Researcher: The target is a molybdopterin-guanine dinucleotide biosynthesis protein B (MobB) domain-containing protein from unclassified Thermoplasmatales.

Target sequence: MHTTLEMSEKVFGIYGKSDTGKTTLIIDIVKNLTKEGFNIASIKITNKKIGIDTKGKDTWKHAEAGSKLIVFSSPIETNFIFKKSKDLSEIIKIINQINKYDLILVEGANDKHIPKIRIGNIEERENTIFTYSGNLKEVIEFLKTKFLGGKNDNKS

Starting minibinder sequence: DELERLGLTEEERAGVRRRYRRILASGLVDKGEFRRKRERKVELLEKEARGEITPAEDKELVALRRRFNRLEFRAFLERRRAQQ

Backbone model:
Amino acid sequence: MHTTLEMSEKVFGIYGKSDTGKTTLIIDIVKNLTKEGFNIASIKITNKKIGIDTKGKDTWKHAEAGSKLIVFSSPIETNFIFKKSKDLSEIIKIINQINKYDLILVEGANDKHIPKIRIGNIEERENTIFTYSGNLKEVIEFLKTKFLGGKNDNKS
Amino acid sequence: DELERLGLTEEERAGVRRRYRRILASGLVDKGEFRRKRERKVELLEKEARGEITPAEDKELVALRRRFNRLEFRAFLERRRAQQ
Repeated sequence: MHTTLEMSEKVFGIYGKSDTGKTTLIIDIVKNLTKEGFNIASIKITNKKIGIDTKGKDTWKHAEAGSKLIVFSSPIETNFIFKKSKDLSEIIKIINQINKYDLILVEGANDKHIPKIRIGNIEERENTIFTYSGNLKEVIEFLKTKFLGGKNDNKS
Repeated sequence: DELERLGLTEEERAGVRRRYRRILASGLVDKGEFRRKRERKVELLEKEARGEITPAEDKELVALRRRFNRLEFRAFLERRRAQQ
């Protein structure tokens, strides 16, 4: 399988301790790139045994009854809840079947195949390119250079 | 070329070649050594795809990915500084 190639060409990770600004940095990246017309997908990875659904909601009750996949659909969003953990390569395959995205961002990345940056002093993970210095503009321009073909001059 | 053996799309190959040209233009690497590293990386990626990669080769592939990613970043920084 060539999922490691797909991971190296479309996926970028950010990692660090809780409350070190990981989520803030990802939000800032998404805002800047989306404003320029790029289609961004994002993934949050946690090793905590937690779910997103709320106990007592209809979808939660479907899962408690034994449904392996629950879909919530409303006029503003669609939620797919798989009741089985999937590894990153499987998640990337699913995302690519849904739509073409210009970049896939991963919060909490530990997979050795994806390029990533560190925030703070957490133990360095495999395939770390650099430690974030606080220079958001530098990160945005680097991501555009590496993943987005360098075709978009900064016009916003 | 070696990128076509990896099953990349034309757009993906063009992106990789553009990044390689930036690394070479930066002067951070010897051209011959860089070519050998590129070819070795592709060889290892092909072994991985066939399920034939050894643990030692897997470590080598990871190190090559890291090296190339870091070179891309260093080349990017050099280009930005040259524009000041």

Modeller: All structures and binding outcomes here are computational predictions, and none has been measured.

Researcher: What do the binder mutations R13K in helix 1 and L77K in helix 3 do?

Modeller: Together they are predicted to be neutral, so the starting sequence remains the working design. Position 13 has no stable target contact either way. Lys77 rests against the target's Glu138 as leucine did and adds a salt bridge, with no evident benefit.

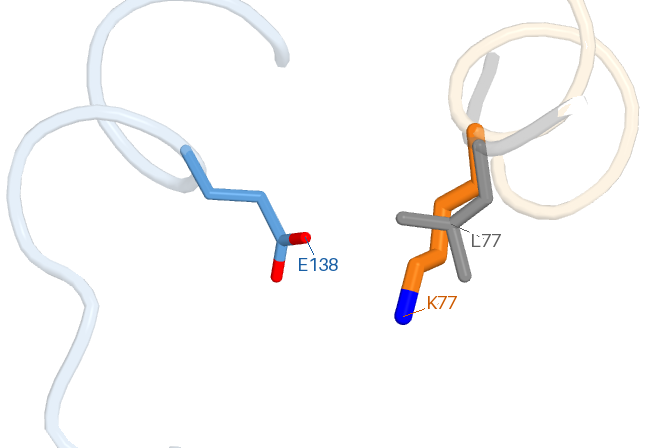
L77K beside target Glu138, with the old side chain gray, the new one orange and target residues blue. These views use one predicted model apiece and draw its polar contacts as dashes; only those that persist from model to model count as bonds in the text.

Researcher: What about G7P in the loop before helix 1, with E48D in helix 2?

Modeller: Predicted affinity is higher, and this becomes the working design. Glycine had no lasting contact, whereas Pro7 lies against the target's His2 and Leu5, though binder Leu6 leaves Leu5. The shorter Asp48 keeps glutamate's hydrogen bond to target Thr4, and binder Asp58 gains one to target His113. Proline may add nonpolar contact and stiffen the loop, but neither mutation is tested alone.

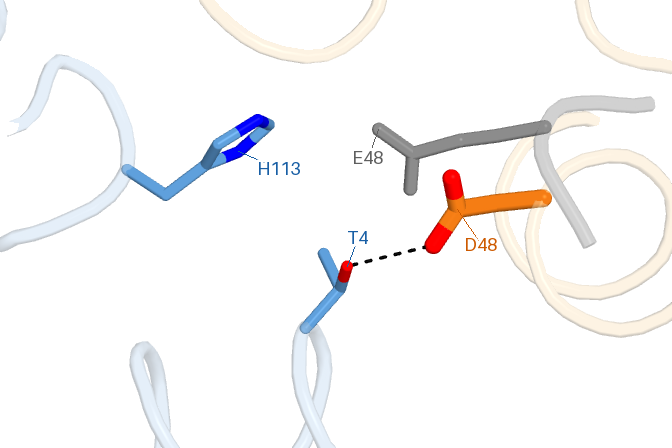
E48D with target Thr4 and His113.

Researcher: How does a candidate with D48K and L77D fare?

Modeller: It ranks worse and is dropped. Lys48 gives up the hydrogen bond to target Thr4 and leans on His113 instead. Asp77 replaces leucine's contact with a negative charge near target Glu138. Repulsion there would fit the earlier tolerance of lysine, although either mutation could be responsible.

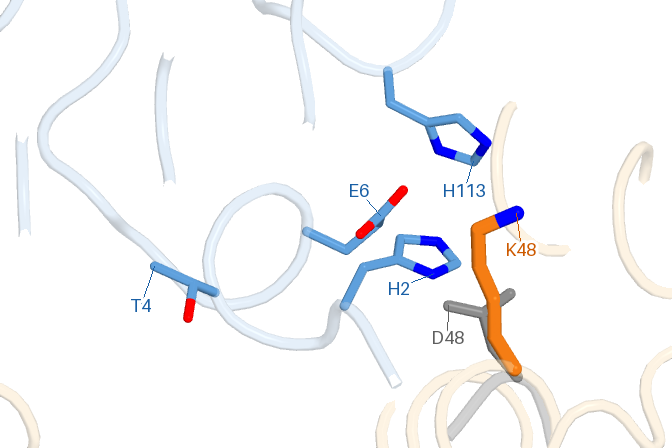
D48K among target His2, Thr4, Glu6 and His113.

Researcher: And R18T in helix 1 with F76L in helix 3?

Modeller: Predicted affinity is far lower, so neither is kept. Binder Arg18 only grazed target Gly149, while Phe76 lay across Glu138, Glu141 and Phe142 on a target helix. The candidate cannot be placed reliably, leaving its contacts unknown. Losing the broad aromatic ring is a plausible cause.

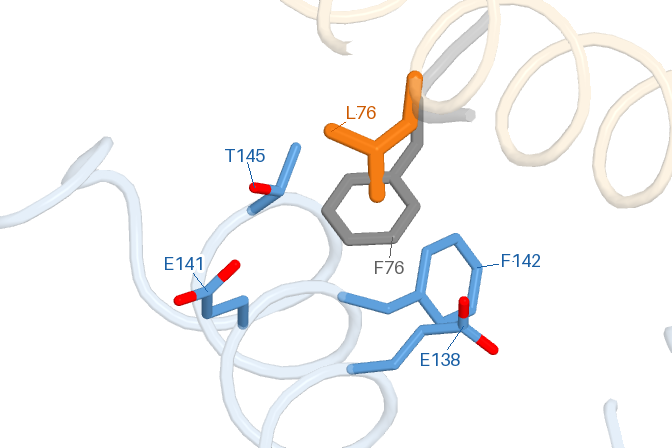
F76L, with the variant overlaid on the earlier design's pose, beside target Glu138, Glu141, Phe142 and Thr145.

Researcher: What happens with D48S plus R70M in helix 3?

Modeller: The ranking is about the same, and the working design stands. Ser48 lets go of target Thr4. Arg70 formed a salt bridge with target Glu124 and a hydrogen bond to the Thr128 backbone, whereas methionine sits against Ile129. Either those polar links are dispensable or the hydrophobic contact compensates.

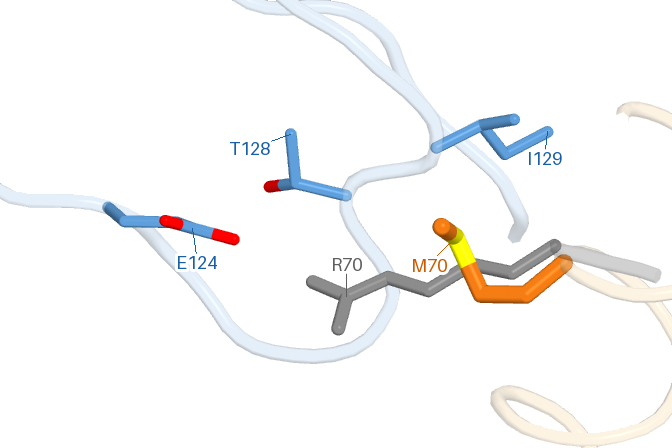
R70M with target Glu124, Thr128 and Ile129.

Researcher: What about E12Q and R22N, both in helix 1?

Modeller: The pair is predicted to be beneficial and joins the working design. Position 12 exchanges a faint contact with target Lys10 for one with Glu9. Position 22 loses its slight touch on target Thr145, whose backbone now accepts a hydrogen bond from binder Arg18. Shortening residue 22 might make room for that bond, but these contacts explain little.

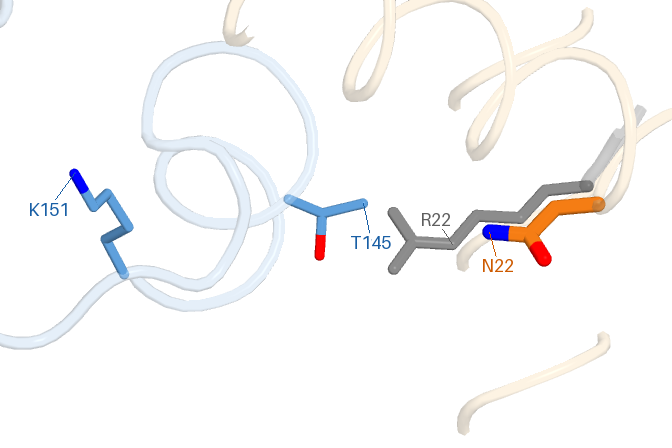
R22N with target Thr145 and Lys151.

Researcher: How do V16R in helix 1 and R66S in helix 3 compare?

Modeller: This candidate ranks better and becomes the working design. Val16 hardly reached target Glu9, while the long, positive arginine forms a salt bridge with it. Ser66 stays against target Asn127 but gives up a salt bridge to Glu126. Binder Leu8 also gains contact with target Glu9, and binder Arg65 a hydrogen bond to target His113. The new charge pair may help, though its share is not isolated.

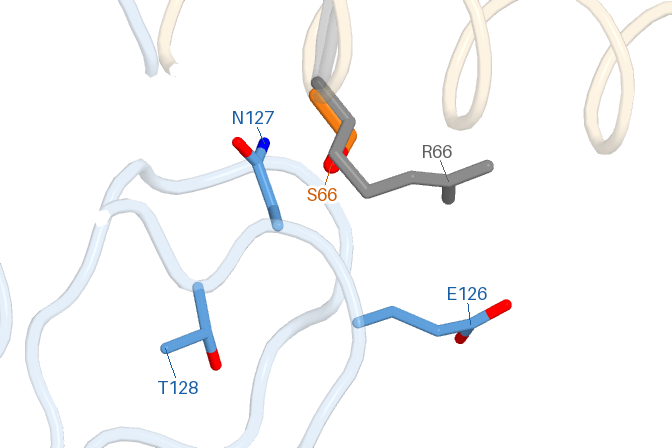
R66S beside target Glu126, Asn127 and Thr128.

Researcher: What comes of E46K in helix 2 with F76I?

Modeller: They are predicted to be strongly deleterious and are discarded. Neither residue at 46 engages the target. Ile76 retains the ring's contacts with target Glu141 and Phe142 and adds Thr145, while binder Arg65 loses hydrogen bonds to target Thr4 and His113. A branched side chain may reach the same neighbours without fitting as a flat ring does.

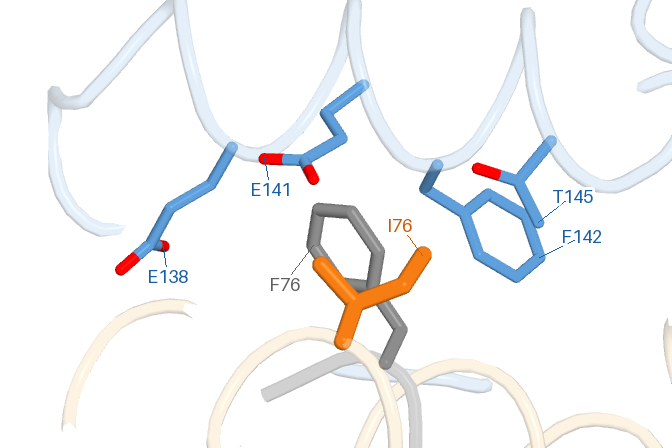
F76I against target Glu138, Glu141, Phe142 and Thr145.

Researcher: And R19L in helix 1 with N69T in helix 3?

Modeller: That candidate ranks far worse and is set aside. Arg19 hydrogen-bonded to the backbone of target Lys146, despite their like charges, and Asn69 bonded to target Asn127 and Lys146. Leu19 and Thr69 both touch Lys146 but make none of those bonds. This suggests the site needs polar partners of suitable reach.

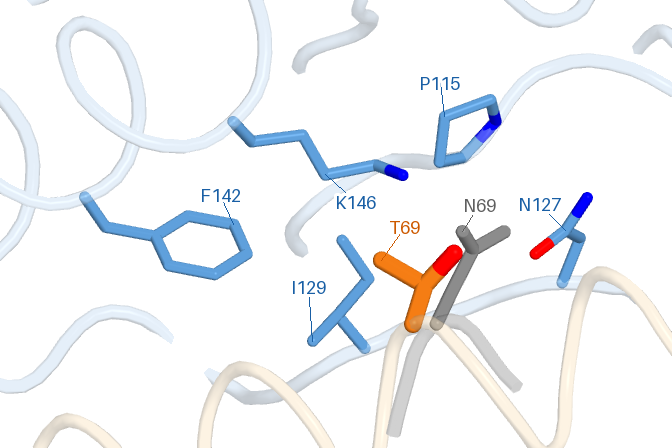
N69T among target Pro115, Asn127, Ile129, Phe142 and Lys146.

Researcher: What do L6V in the loop and E11K in helix 1 do?

Modeller: They lower predicted affinity and are not kept. Val6 loses leucine's marginal contact with target Leu5, and position 11 shifts from brushing target Gly150 and Lys151 to brushing Leu148 and Gly149. The cost may be indirect, since binder Pro7 leaves target Leu5, and binder Asp48 and Arg65 lose some contact with target Thr4.

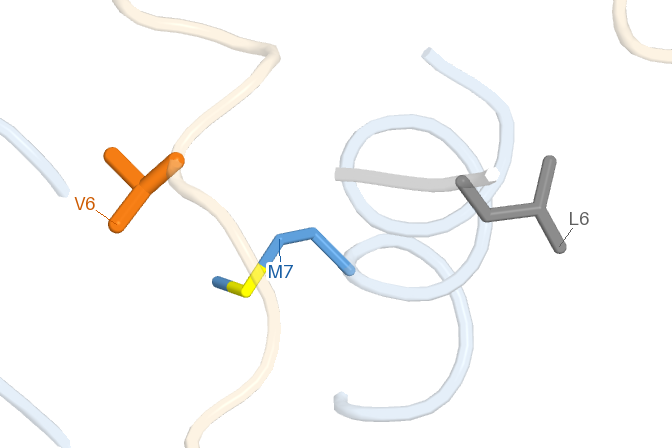
L6V near target Met7, with the old binder overlaid on the new pose.

Researcher: How about R18K with N69W?

Modeller: The pair ranks worse, so the working design is unchanged. Lys18 trades arginine's glancing contacts for one with target Asp153. Trp69 spreads over target Pro115, Ile129, Lys146 and Phe147 but lacks asparagine's hydrogen bonds. As with threonine, nonpolar contact may be a poor substitute for them.

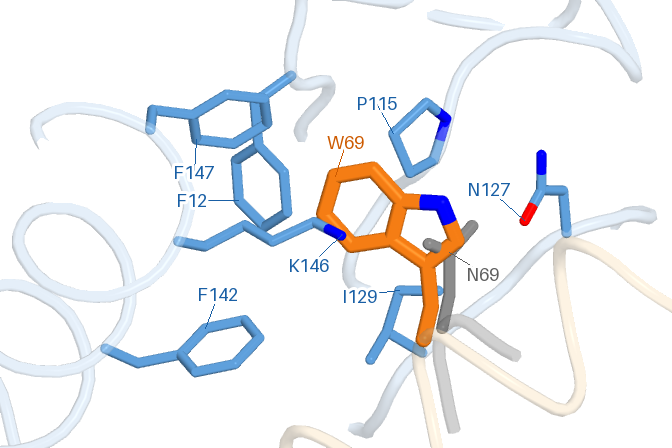
N69W among target Phe12, Pro115, Asn127, Ile129, Phe142, Lys146 and Phe147.

Researcher: What is predicted for R5H in the loop and F73V in helix 3?

Modeller: Predicted affinity is much lower, and both are dropped. Binder position 5 has no persistent contact before or after. Val73 meets the same target residues as phenylalanine: Ile129, Phe130 and Phe142. The contacts alone do not explain the drop, but valine probably fills this hydrophobic patch less completely.

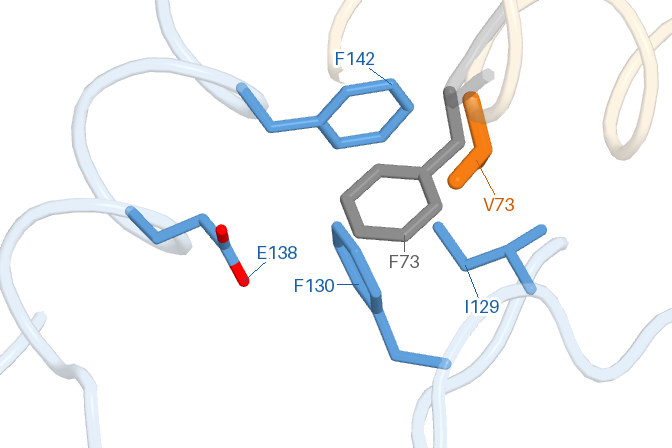
F73V beside target Ile129, Phe130, Glu138 and Phe142.

Researcher: And E46S with R79I in helix 3?

Modeller: They are predicted to be neutral and are not carried forward. Neither position holds a contact with the target in either form, which may be why removing their charges matters little.

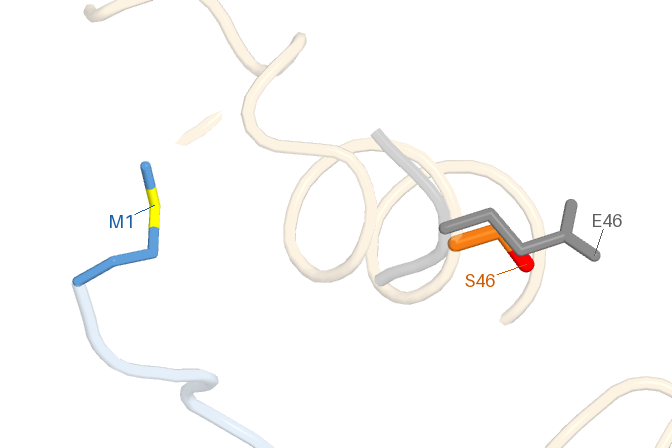
E46S with target Met1.

Researcher: What about L45S in helix 2 with F76N?

Modeller: This ranks far worse and is rejected. Ser45 loses leucine's contact with target Leu5, and Asn76 only skims target Glu141, Phe142 and Thr145. Both mutations replace hydrophobic side chains with smaller polar ones. Leucine, isoleucine and asparagine at 76 all accompany large losses, which points to the ring, although each comes with another mutation.

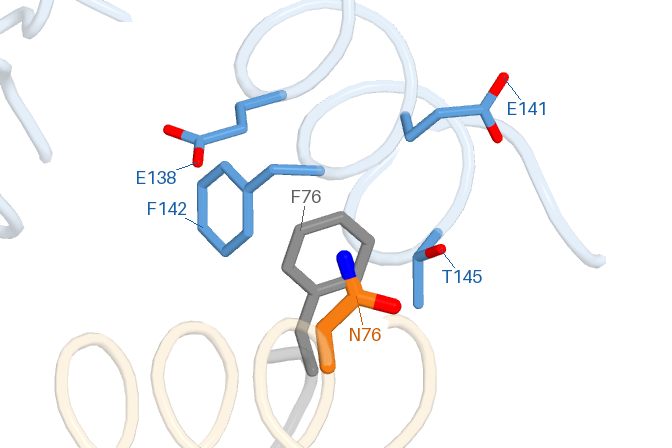
F76N with target Glu138, Glu141, Phe142 and Thr145.

Researcher: How do E11G and R19M fare?

Modeller: They are predicted to be deleterious, so neither stays. Gly11 loses faint contacts with target Gly150 and Lys151 and may loosen its helix. Met19 scarcely reaches target Lys146 and, like leucine, cannot donate arginine's hydrogen bond to that backbone. The bond may outweigh the cost of neighbouring positive charges.

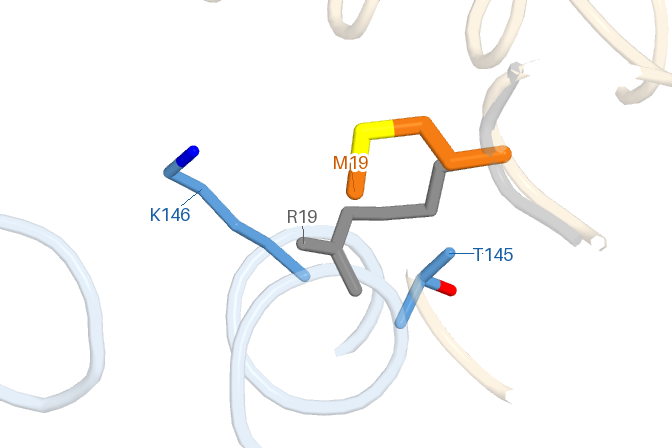
R19M beside target Thr145 and Lys146.

Researcher: What happens with R65E and E72Y, both in helix 3?

Modeller: Predicted affinity is about unchanged, and the working design stays. Glu65 keeps a hydrogen bond to target His113 but loses arginine's bonds to Thr4. Tyr72 replaces a salt bridge to target Lys146 with contacts along Phe142, Thr145 and Lys146, including a hydrogen bond to Thr145. Gains and losses may cancel.

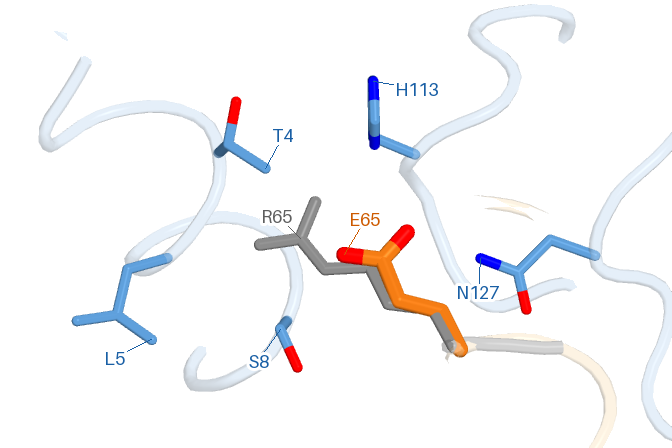
R65E among target Thr4, Leu5, Ser8, His113 and Asn127.

Researcher: And V62K with S66D, on that same helix?

Modeller: The candidate ranks far worse and is not adopted. Val62 nestled against target Lys112, His113 and Glu126, but lysine keeps only Glu126. Asp66 retains little of serine's contact with target Asn127. The binder shifts, and its loop leaves target Leu5 and Glu9 for Met7. Lysine near target Lys112 and aspartate near target Glu126 could each be repelled.

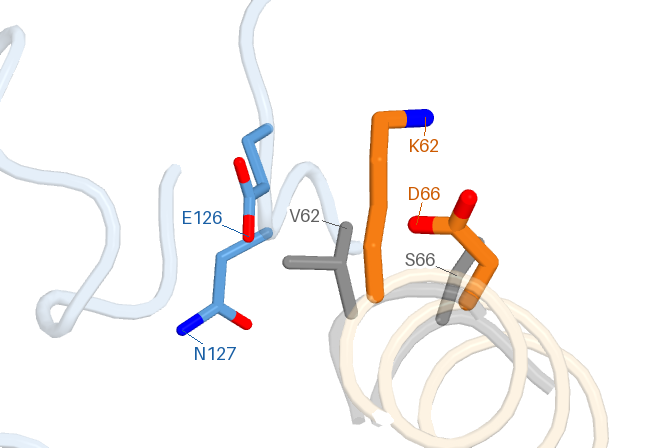
V62K and S66D near target Glu126 and Asn127, with the old binder overlaid on the new pose.

Researcher: Which design ranks best overall?

Modeller: The one carrying G7P, E12Q, V16R, R22N, E48D and R66S. It ranks far better than the start, and its interface is predicted with confidence.

Final sequence: DELERLPLTEEQRAGRRRRYRNILASGLVDKGEFRRKRERKVELLEKDARGEITPAEDKELVALRSRFNRLEFRAFLERRRAQQ

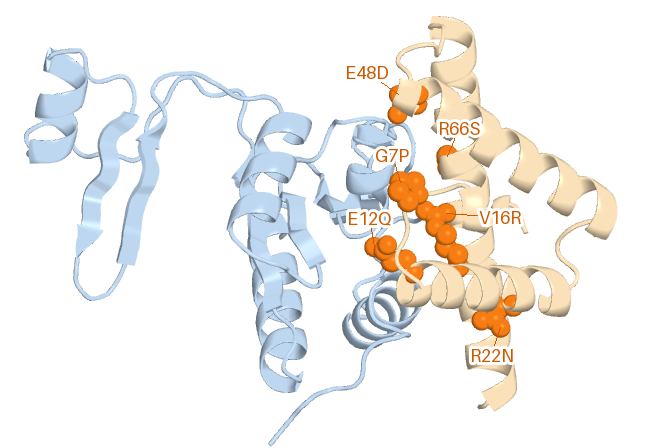
The whole final complex, with the target pale blue, the binder pale orange and side chains that differ from the start as orange spheres.

Researcher: What does this target want from a binder?

Modeller: The predictions favor an interface centred on binder helix 3, though paired mutations make each position's role an inference. They favor aromatic rings at 73, against target Ile129, Phe130 and Phe142, and at 76, against target Glu141 and Phe142. Beside these they favor hydrogen bonds from binder Asn69 to target Asn127 and Lys146, and from binder Arg19 to the Lys146 backbone. A compact hydrophobic residue suits binder position 62, and a small neutral one suits 66.

At the target's N-terminal helix, the favored design sets Pro7, Leu8 and Leu45 around target Leu5, Arg16 opposite target Glu9, and Asp48 beside target Thr4. Binder positions 48, 65, 70 and 72 tolerate some paired changes, as do 13, 46 and 79, which lack stable target contacts.

The predictions argue against shrinking either phenylalanine, giving up the hydrogen bonds at 19 and 69, combining Lys62 with Asp66, or pairing Lys48 with an acidic residue at 77, next to target Glu138.